Mutations at the interface of a nanobody with precorrin-2 dehydrogenase

The target was precorrin-2 dehydrogenase from Veillonella, possibly represented here by a single domain, and the binder was a nanobody of 126 residues. All structures were computed, and the effects on binding are estimates from those models that no experiment has tested.

Target sequence: MITMALRLAGKRCVVIGGGPVAARRIALFLAEQAKITVVSPRVTPEIEALANSGQIIWHPQPYSETVDLEADFVLLATSDSQLNEQVAQRARSFGALVNRADNRDDCDFTFPASVDIGDLQFAIFTGRVSPRLSRLMKQDLLKRYKPVADILPAFKKLRREVRQLLPTPAERETFWQTYLGEEQLAMIIDGKWKRVEEILNNAISSIRIKP

Starting nanobody sequence: DVQLVESGGGLVQAGGSLRVSCAASGRTSSAALMGWFRQAPGKEREFVAAIIPRSDTTYYADSVKGRFTISRDSAKNTVYLQMNSLKPEDTAVYYCAALPLSNDYSDSRRRNLFYWGQGTQVTVSS

A model of the two together, with the target as the first chain:
Amino acid sequence: MITMALRLAGKRCVVIGGGPVAARRIALFLAEQAKITVVSPRVTPEIEALANSGQIIWHPQPYSETVDLEADFVLLATSDSQLNEQVAQRARSFGALVNRADNRDDCDFTFPASVDIGDLQFAIFTGRVSPRLSRLMKQDLLKRYKPVADILPAFKKLRREVRQLLPTPAERETFWQTYLGEEQLAMIIDGKWKRVEEILNNAISSIRIKP
Amino acid sequence: DVQLVESGGGLVQAGGSLRVSCAASGRTSSAALMGWFRQAPGKEREFVAAIIPRSDTTYYADSVKGRFTISRDSAKNTVYLQMNSLKPEDTAVYYCAALPLSNDYSDSRRRNLFYWGQGTQVTVSS
């Protein structure tokens, strides 16, 4: 498998099953504004609340062959492995990408551990060797890189200014190698962005003086 | 280990306004959705308003559309509900709710997906 970032706005997702696993996956797709339909006779209170608020569509019925599986994604989260396998085959015949909660080897895509800090995202693949190690790494990344996430908007503005002043990729690479090294990253992580920003602004001012 | 704390409830006359807020504390990544639910005595908890933090997309119950506005302050991790043109029917305990982004296959122990606040009372007198 490869790591990808997907735009899901307007994509159709059908979820078969209404338990806690279904609800977790719905949250991921809902955050990216996918169009979600859930088919299950019973759902968690959370899924029901989402349906009642108009965030998702819930069909309170068991799966049947009349269920419309024409979608971009199909998530199979029932306790019935035979049903999940059957629905996976049918969903793929419509061109959907399938995820099975009950069989990791029969998935077209997976949900790695991830950390979302504003616009900064990390995906963690460990091959599922240690759930505890994955949780610790997630917690460490969140704590360590929150200060970096907080300054990304200001940094984007500085990159735009450098791009306007230094027309070649080689000049821009040299600039960033000179003024943004491991030392500056450590300062940002330590909450000292204002000092790094001052250094960068001074460097930019020097370029404007030396046309 | 996320905690949601509501504030700003109280007593107001019909036609008046209130603003309630919900601050999230503790260690958490971004939320998929944050919002407000309410429960009047003897009734089931009902949806009021929600916001998707990544897009600032908002949703409202039909009963509050045009009167209530949900917003957030991303720097403070706080969600607000501005309630205008209040009616006696709006009298309820208002609960903040958050649906966290959680996609760790290894965390199968999680049972409830919404985090809920303790609630804040809003009373609208006629």
């Amino acid at each position: 498998m490869i790591t990808m970032a997907l735009r899901l706005a307007g994509k159709r997702c059908v979820v078969i099953g209404g338990g806690p696993v279904a609800a977790r996956r719905i949250a991921l797709f809902l955050a990216e504004q996918a169009k979600i339909t859930v088919v299950s006779p019973r759902v968690t209170p959370e899924i029901e609340a989402l349906a009642n608020s108009g965030q998702i569509i819930w069909h309170p019925q068991p799966y049947s062959e009349t269920v419309d599986l024409e979608a971009d994604f199909v998530l199979l989260a029932t306790s019935d492995s035979q049903l999940n396998e059957q629905v996976a085959q049918r969903a793929r015949s419509f061109g959907a990408l399938v995820n099975r909660a009950d069989n990791r080897d029969d998935c077209d895509f997976t949900f790695p551990a991830s950390v979302d800090i504003g616009d900064l995202q990390f995906a963690i693949f460990t091959g599922r060797v240690s759930p505890r190690l994955s949780r610790l790494m997630k917690q460490d990344l969140l704590k360590r890189y929150k200060p970096v996430a907080d300054i990304l908007p200001a940094f984007k503005k500085l990159r735009r200014e450098v791009r306007q002043l230094l027309p070649t990729p080689a000049e821009r690479e040299t600039f960033w190698q000179t003024y943004l090294g491991e030392e500056q990253l450590a300062m940002i992580i330590d909450g000292k962005w204002k000092r790094v920003e001052e250094i960068l602004n001074n460097a930019i001012s020097s370029i404007r003086i030396k046309p | 280990d996320v905690q949601l704390v509501e504030s700003g409830g109280g007593l107001v006359q019909a036609g008046g306004s209130l603003r309630v807020s919900c601050a999230a504390s503790g260690r958490t990544s971004s939320a998929a959705l944050m919002g407000w639910f309410r429960q009047a005595p003897g009734k089931e908890r009902e949806f009021v308003a929600a916001i998707i933090p990544r897009s600032d997309t908002t949703y409202y119950a039909d009963s509050v559309k045009g009167r209530f506005t949900i917003s957030r302050d991303s720097a403070k991790n706080t969600v607000y509900l501005q309630m205008n043109s209040l009616k006696p029917e709006d009298t309820a305990v208002y609960y903040c709710a958050a649906l966290p982004l959680s996609n760790d296959y290894s965390d199968s122990r999680r049972r409830n997906l919404f985090y809920w606040g303790q609630g804040t009372q809003v009373t609208v007198s006629s």

Residues are numbered sequentially along each chain, without an antibody numbering scheme. The site centered on a target helix bearing Ala23, Arg24, Ala27, Leu28, Ala31 and Glu32. To one side lay Glu46, Leu50, Ser53 and Gln55, and to the other the stretch from Phe111 to Asp116. The starting nanobody covered the helix mainly with CDR3, while its CDR2 residue Arg54 formed salt bridges with the target's Glu32 and Asp116. Each mutant was built on, and compared with, the running best.

(1) One change was made to the binder: tyrosine in place of Ser29. The predicted outcome was essentially no change in binding. The CDR1 serine had no stable contact, and the larger ring only grazed the target's Asp116, Ile117 and Leu142, apparently too lightly to matter. The starting design was retained.

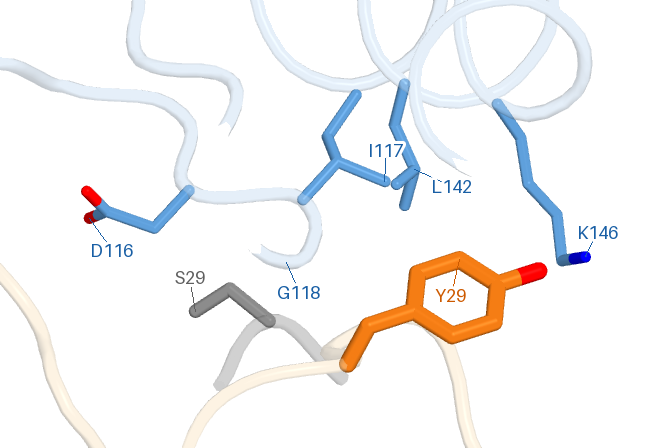
Tyrosine in place of Ser29 near the target's Asp116, Ile117 and Leu142, with the old side chain gray, the new one orange and target residues blue. In every panel, a dashed line is a polar contact in that particular model; the discussion ignores those that don't recur across predictions.

(2) Serine in place of Leu99 and tryptophan in place of Arg110 were modeled together, and appeared to impair binding. Leu99 had rested against the target's Ala27, while Arg110 only brushed its Arg24. The mutant could not be placed reliably on the target and was discarded. Losing a nonpolar contact with the helix may have contributed, as may the added bulk of tryptophan.

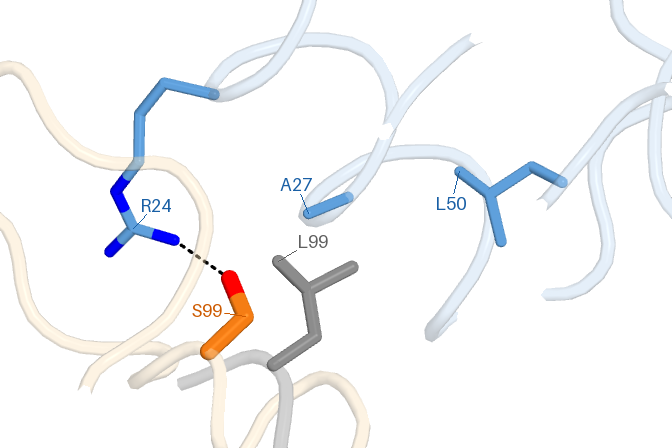
Serine in place of Leu99, with the target's Arg24, Ala27 and Leu50.

(3) The mutant with leucine in place of Pro100 was predicted to bind more tightly, and became the running best. Either residue scarcely reached the target's Ala27, but the surroundings shifted. The binder's Leu101 left the target's Asp116 for Ala27 and Ala31, Phe114 replaced Phe37 against the target's Ala49, and Asn103 lost a hydrogen bond to the backbone of the target's Pro112. Removing proline's backbone constraint may have let CDR3 settle better on the helix.

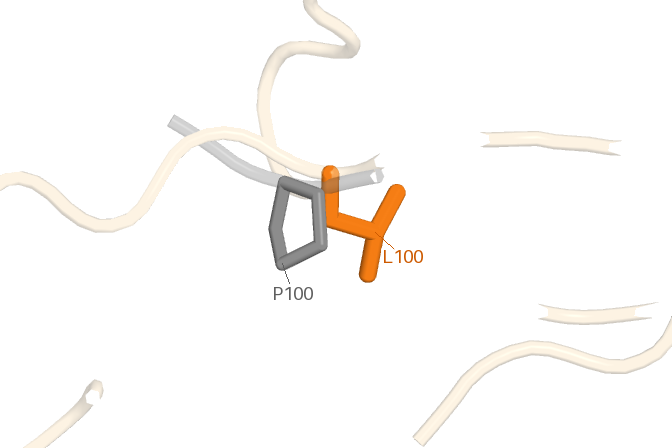
Leucine in place of Pro100, with no target residue near enough to be drawn.

(4) Carrying alanine in place of Arg54, glycine in place of Leu101 and aspartate in place of Ser108, the binder was greatly impaired in predicted binding. The mutations removed the salt bridges to the target's Glu32 and Asp116, stripped the side chain covering Ala27, Leu28 and Ala31, and changed a contact with Arg24. No dependable complex emerged to distinguish these effects, and none of the mutations was kept.

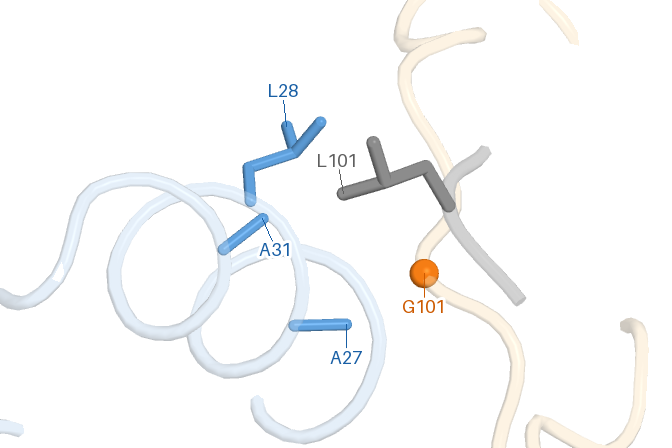
Glycine in place of Leu101, with the target's Ala27, Leu28 and Ala31.

(5) Two changes were made: phenylalanine in place of both Arg54 and Leu100. The computed outcome was a steep decline in binding, and the pair was dropped. A neutral ring could not reproduce the arginine's pairing with the target's Glu32 and Asp116, and position 100, only marginally in contact with Ala27, may have lacked room for one. The binding mode was too uncertain to test either explanation.

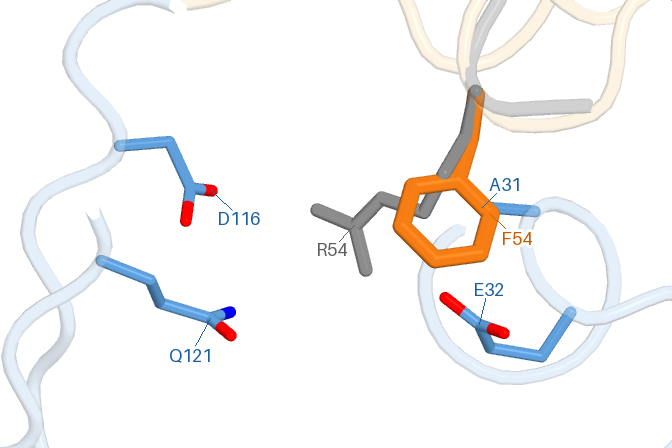
Phenylalanine in place of Arg54, overlaid on the earlier pose beside the target's Ala31, Glu32 and Asp116.

(6) Methionine in place of Tyr59 and isoleucine in place of Phe114 appeared in the model to leave binding unaffected. Methionine lay against the target's Gln55 as tyrosine had, and isoleucine preserved the contact with Glu46 while losing that with Ala49. Neither position seemed to need an aromatic ring, but the running best stood.

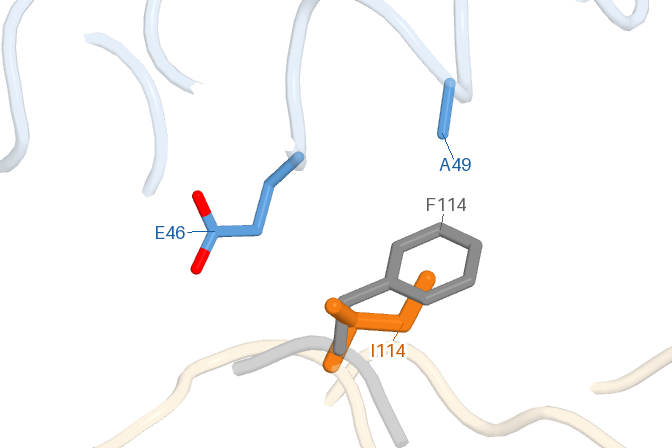
Isoleucine in place of Phe114, with the target's Glu46 and Ala49.

(7) The mutant with isoleucine in place of Leu33, threonine in place of Ser55 and phenylalanine in place of Leu99 was expected to bind far less tightly, and was rejected. The original residues had, respectively, touched the target's Gln55, hydrogen-bonded to Gln33, and lain against Ala27 and Leu50. Added branching or bulk may have disturbed this close fit, although no trustworthy arrangement was obtained to show where.

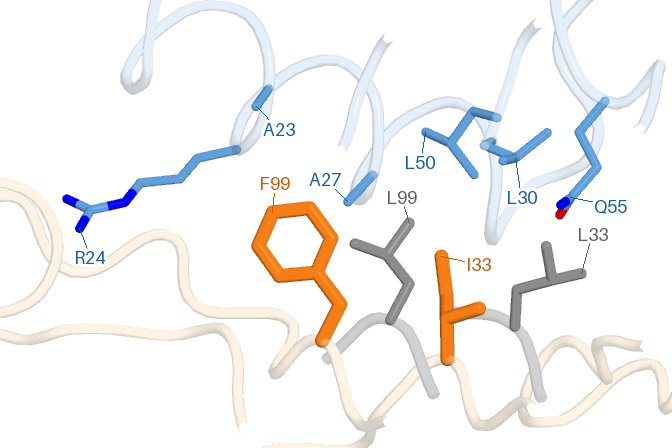
Phenylalanine in place of Leu99 and isoleucine in place of Leu33, with the target's Ala27, Leu30, Leu50 and Gln55.

(8) With threonine in place of Ser55, tyrosine in place of Asp104 and arginine in place of Ser106, the binder was impaired in modeled binding. Ser55 had hydrogen-bonded to the target's Gln33, the backbone of Asp104 to its Arg24, and Ser106 had skimmed its Pro131 and Arg135. Removing an acid and adding a base near target arginines could have been unfavorable, but the mutant's placement was unresolved. It was not carried forward.

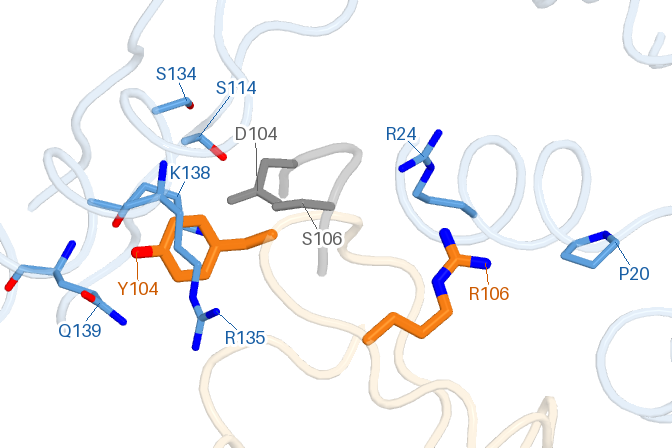
Tyrosine in place of Asp104 and arginine in place of Ser106, overlaid on the earlier pose near the target's Arg24, Arg135 and Lys138.

(9) One change was made: tryptophan in place of Leu100. The predicted outcome was a large decline in binding, with no credible complex, so leucine stayed. Since leucine hardly touched the target's Ala27, lost contact was an unlikely explanation. The large indole ring more plausibly disrupted the shape of CDR3, which would also fit the result for the mutant containing phenylalanine here.

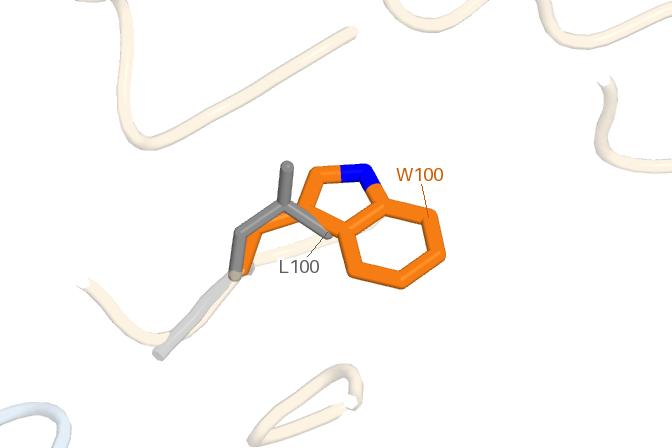
Tryptophan in place of Leu100, with no target residue within drawing range.

(10) Arginine in place of Ser108 was modeled, and appeared to leave binding unaffected. The serine had lain against the target's Arg24, whereas the arginine made no persistent contact. That interaction was apparently dispensable, and the running best was unchanged.

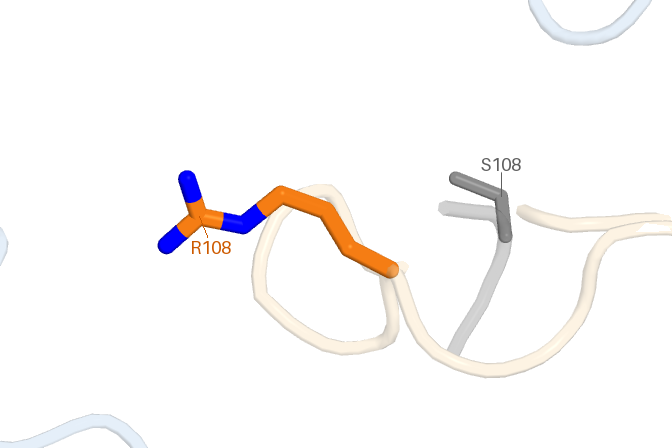
Arginine in place of Ser108, with the old binder overlaid on the new pose and no target residue close enough to draw.

(11) The mutant with alanine in place of Arg54 and glutamine in place of Asp104 was predicted to bind less tightly, and was set aside. It could not be docked with any certainty. Glutamine could in principle have preserved the backbone hydrogen bond to the target's Arg24, whereas alanine could not pair with Glu32 or Asp116. Suspicion therefore fell on the loss of Arg54, though the acid's removal may also have mattered.

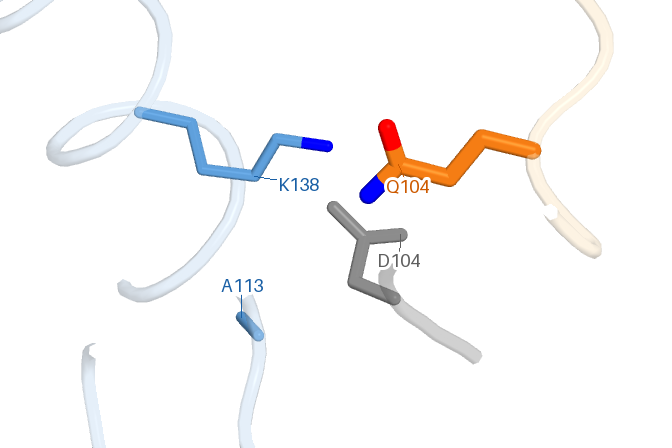
Glutamine in place of Asp104, overlaid on the earlier pose with the target's Ala113 and Lys138.

(12) Carrying valine in place of Leu33 and alanine in place of Leu101, the binder was greatly improved in predicted binding and became the running best. Position 33 exchanged the target's Gln55 for Leu30, a better chemical match, while alanine kept Ala27 and Leu28 but gave up Ala31. The binder's Ser55 and Tyr59 gained close contacts with the target's Gln33 and Gly54, respectively. Smaller nonpolar side chains may have allowed a snugger approach to the helix, although neither mutation was tested alone.

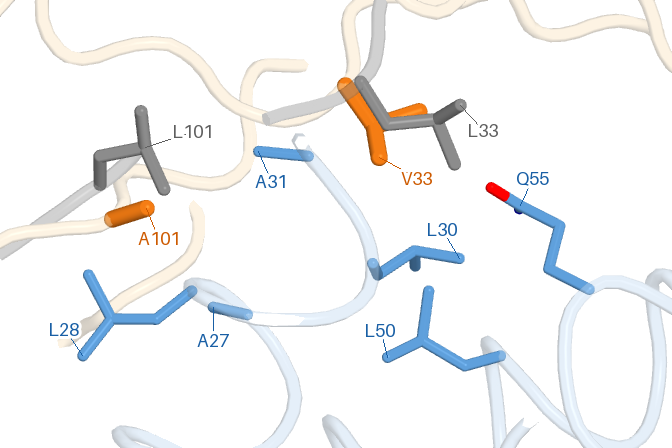
Alanine in place of Leu101 and valine in place of Leu33, with the target's Ala27, Leu28, Leu30, Ala31 and Gln55.

(13) Three changes were made: tyrosine in place of Ser29, proline in place of Asn112 and methionine in place of Phe114. The computed outcome was an improvement in binding, and all were adopted. Ser29 had by then acquired a hydrogen bond to the backbone of the target's Asp116, which tyrosine gave up. Position 112 had no lasting contact in either form, and methionine retained the target's Glu46 but not Ala49. The binder's Leu99 gained Glu46, while its Ala101 and Tyr105 lost Ala27 and Arg128, respectively. These contacts did not explain the gain, though proline may have stiffened CDR3.

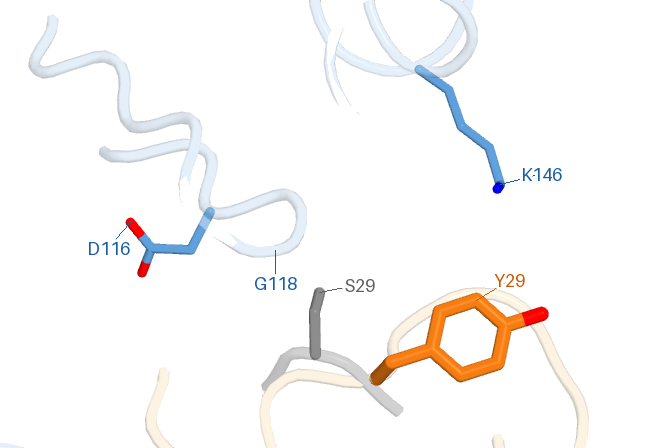
Tyrosine in place of Ser29, with the target's Asp116, Gly118 and Lys146.

(14) Aspartate in place of Ser108 appeared, when modeled, to leave binding unaffected, and was not adopted. Serine had only a glancing contact with the target's Arg24, and aspartate formed no salt bridge or other stable contact. Position 108 had thus tolerated either charge, as might be expected at the edge of an interface.

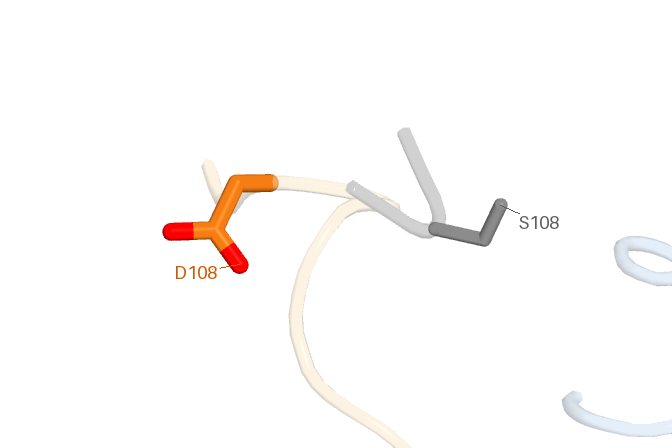
Aspartate in place of Ser108, with the old binder overlaid on the new pose and no target residue near enough to appear.

(15) The mutant with histidine in place of Arg27, arginine in place of Ser30 and tryptophan in place of Leu113 was expected to bind less tightly, and was discarded. Position 27 remained clear of the target, and position 30 still only grazed its Asp116. Tryptophan kept the leucine's contacts with the target's Ala23 and Arg24 but lost Glu46. A poorer fit between these two helices was a plausible, though unisolated, cause.

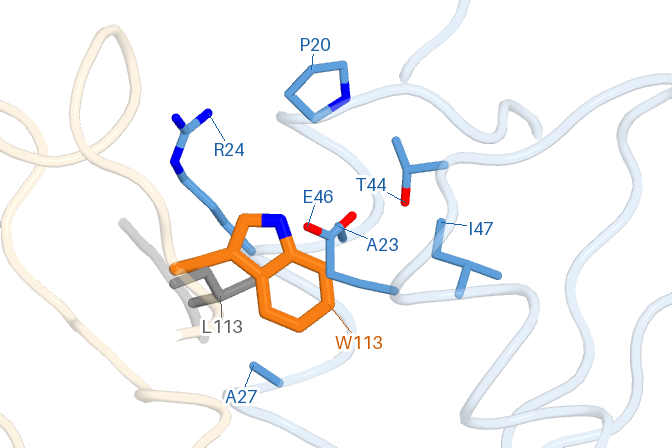
Tryptophan in place of Leu113, with the target's Ala23, Arg24 and Glu46.

(16) Carrying isoleucine in place of Leu100, asparagine in place of Tyr105 and leucine in place of Arg111, the binder was essentially unchanged in predicted binding. Isoleucine stayed at the fringe of the target's Ala27, asparagine came lightly against Pro112, Ala113 and Lys138, and the backbone at position 111 gained a hydrogen bond to Arg24. The binder's Pro53, Ala101 and Asn103 also gained contacts, while its Ala32 and Arg54 lost some. These shifts seemingly canceled, and the running best remained.

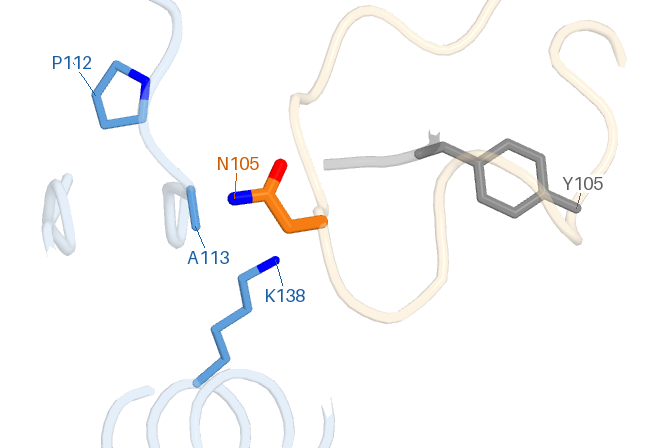
Asparagine in place of Tyr105, with the old binder overlaid on the new pose beside the target's Pro112, Ala113 and Lys138.

(17) Two changes were made: aspartate in place of Tyr59 and arginine in place of Asn103. The modeled outcome was a large decline in binding, and both were rejected. Aspartate only skirted the target's Gln55, where tyrosine had lain closely. Arginine kept Leu28, formed salt bridges with Glu32 and Asp116 and made a backbone hydrogen bond to Ser114, but lost the asparagine's contact with Phe111 and hydrogen bond to the Pro112 backbone. The new salt bridges may have added little because the binder's Arg54 already served those acids.

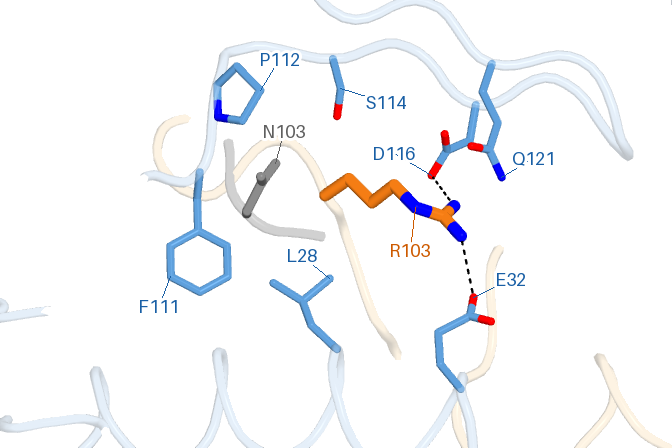
Arginine in place of Asn103, with the target's Leu28, Glu32, Phe111, Pro112 and Asp116.

(18) Lysine in place of Arg54 and aspartate in place of Tyr105 were modeled together, and appeared to leave binding unaffected. Lysine held the salt bridge to the target's Glu32 but not to Asp116, while aspartate, replacing a tyrosine without stable contacts, paired with the target's Arg25. One gain may have offset one loss, or neither mattered much. The running best was retained.

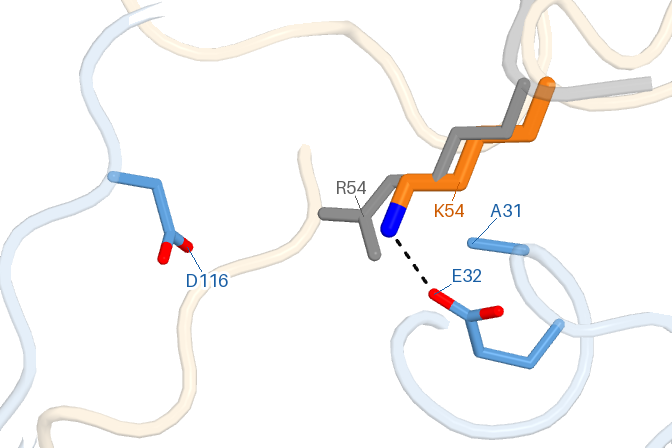
Lysine in place of Arg54, with the target's Ala31, Glu32 and Asp116.

The best design overall was mutant 13, carrying Tyr29, Val33, Leu100, Ala101, Pro112 and Met114. It was predicted to bind far better than the starting nanobody, although confidence in its modeled interface was only moderate.

Final nanobody sequence: DVQLVESGGGLVQAGGSLRVSCAASGRTYSAAVMGWFRQAPGKEREFVAAIIPRSDTTYYADSVKGRFTISRDSAKNTVYLQMNSLKPEDTAVYYCAALLASNDYSDSRRRPLMYWGQGTQVTVSS

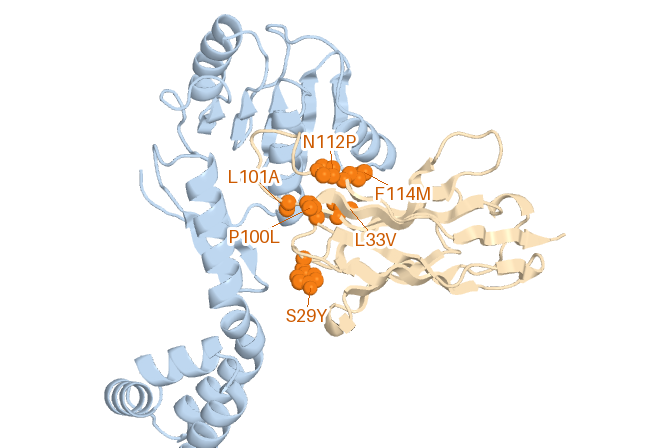
The final complex, with the target pale blue, the binder pale orange and the side chains differing from the start as orange spheres.

Taken together, the predictions favored small or medium nonpolar side chains over the target's Ala27, Leu28, Leu30 and Ala31, supplied by the binder's Ala32, Val33, Ile52, Leu99 and Ala101. The binder's Leu113 and Met114 extended this surface toward the target's Glu46. Behind it, leucine or isoleucine suited position 100, apparently by shaping the loop.

Around this core, the predictions favored a positive charge at binder position 54, facing the target's Glu32 and Asp116. In the final model, the binder's Ser55 and Thr57 hydrogen-bonded to the target's Gln33, Asn103 fitted against Leu28, Phe111 and the Pro112 backbone, and Asp104 paired with Lys138. Tyrosine or methionine served at position 59, against the target's Gln55, while position 108 was indifferent to charge.

The clearest thing to avoid was tryptophan at position 100. Predicted binding also fell with neutral residues at 54, threonine at 55, serine or phenylalanine at 99, glycine at 101, loss of the acid at 104, tryptophan at 113, and aspartate at 59 with arginine at 103, though these were seen only in combinations. On the whole, the models favored a close fit to the helix over added bulk or extra salt bridges.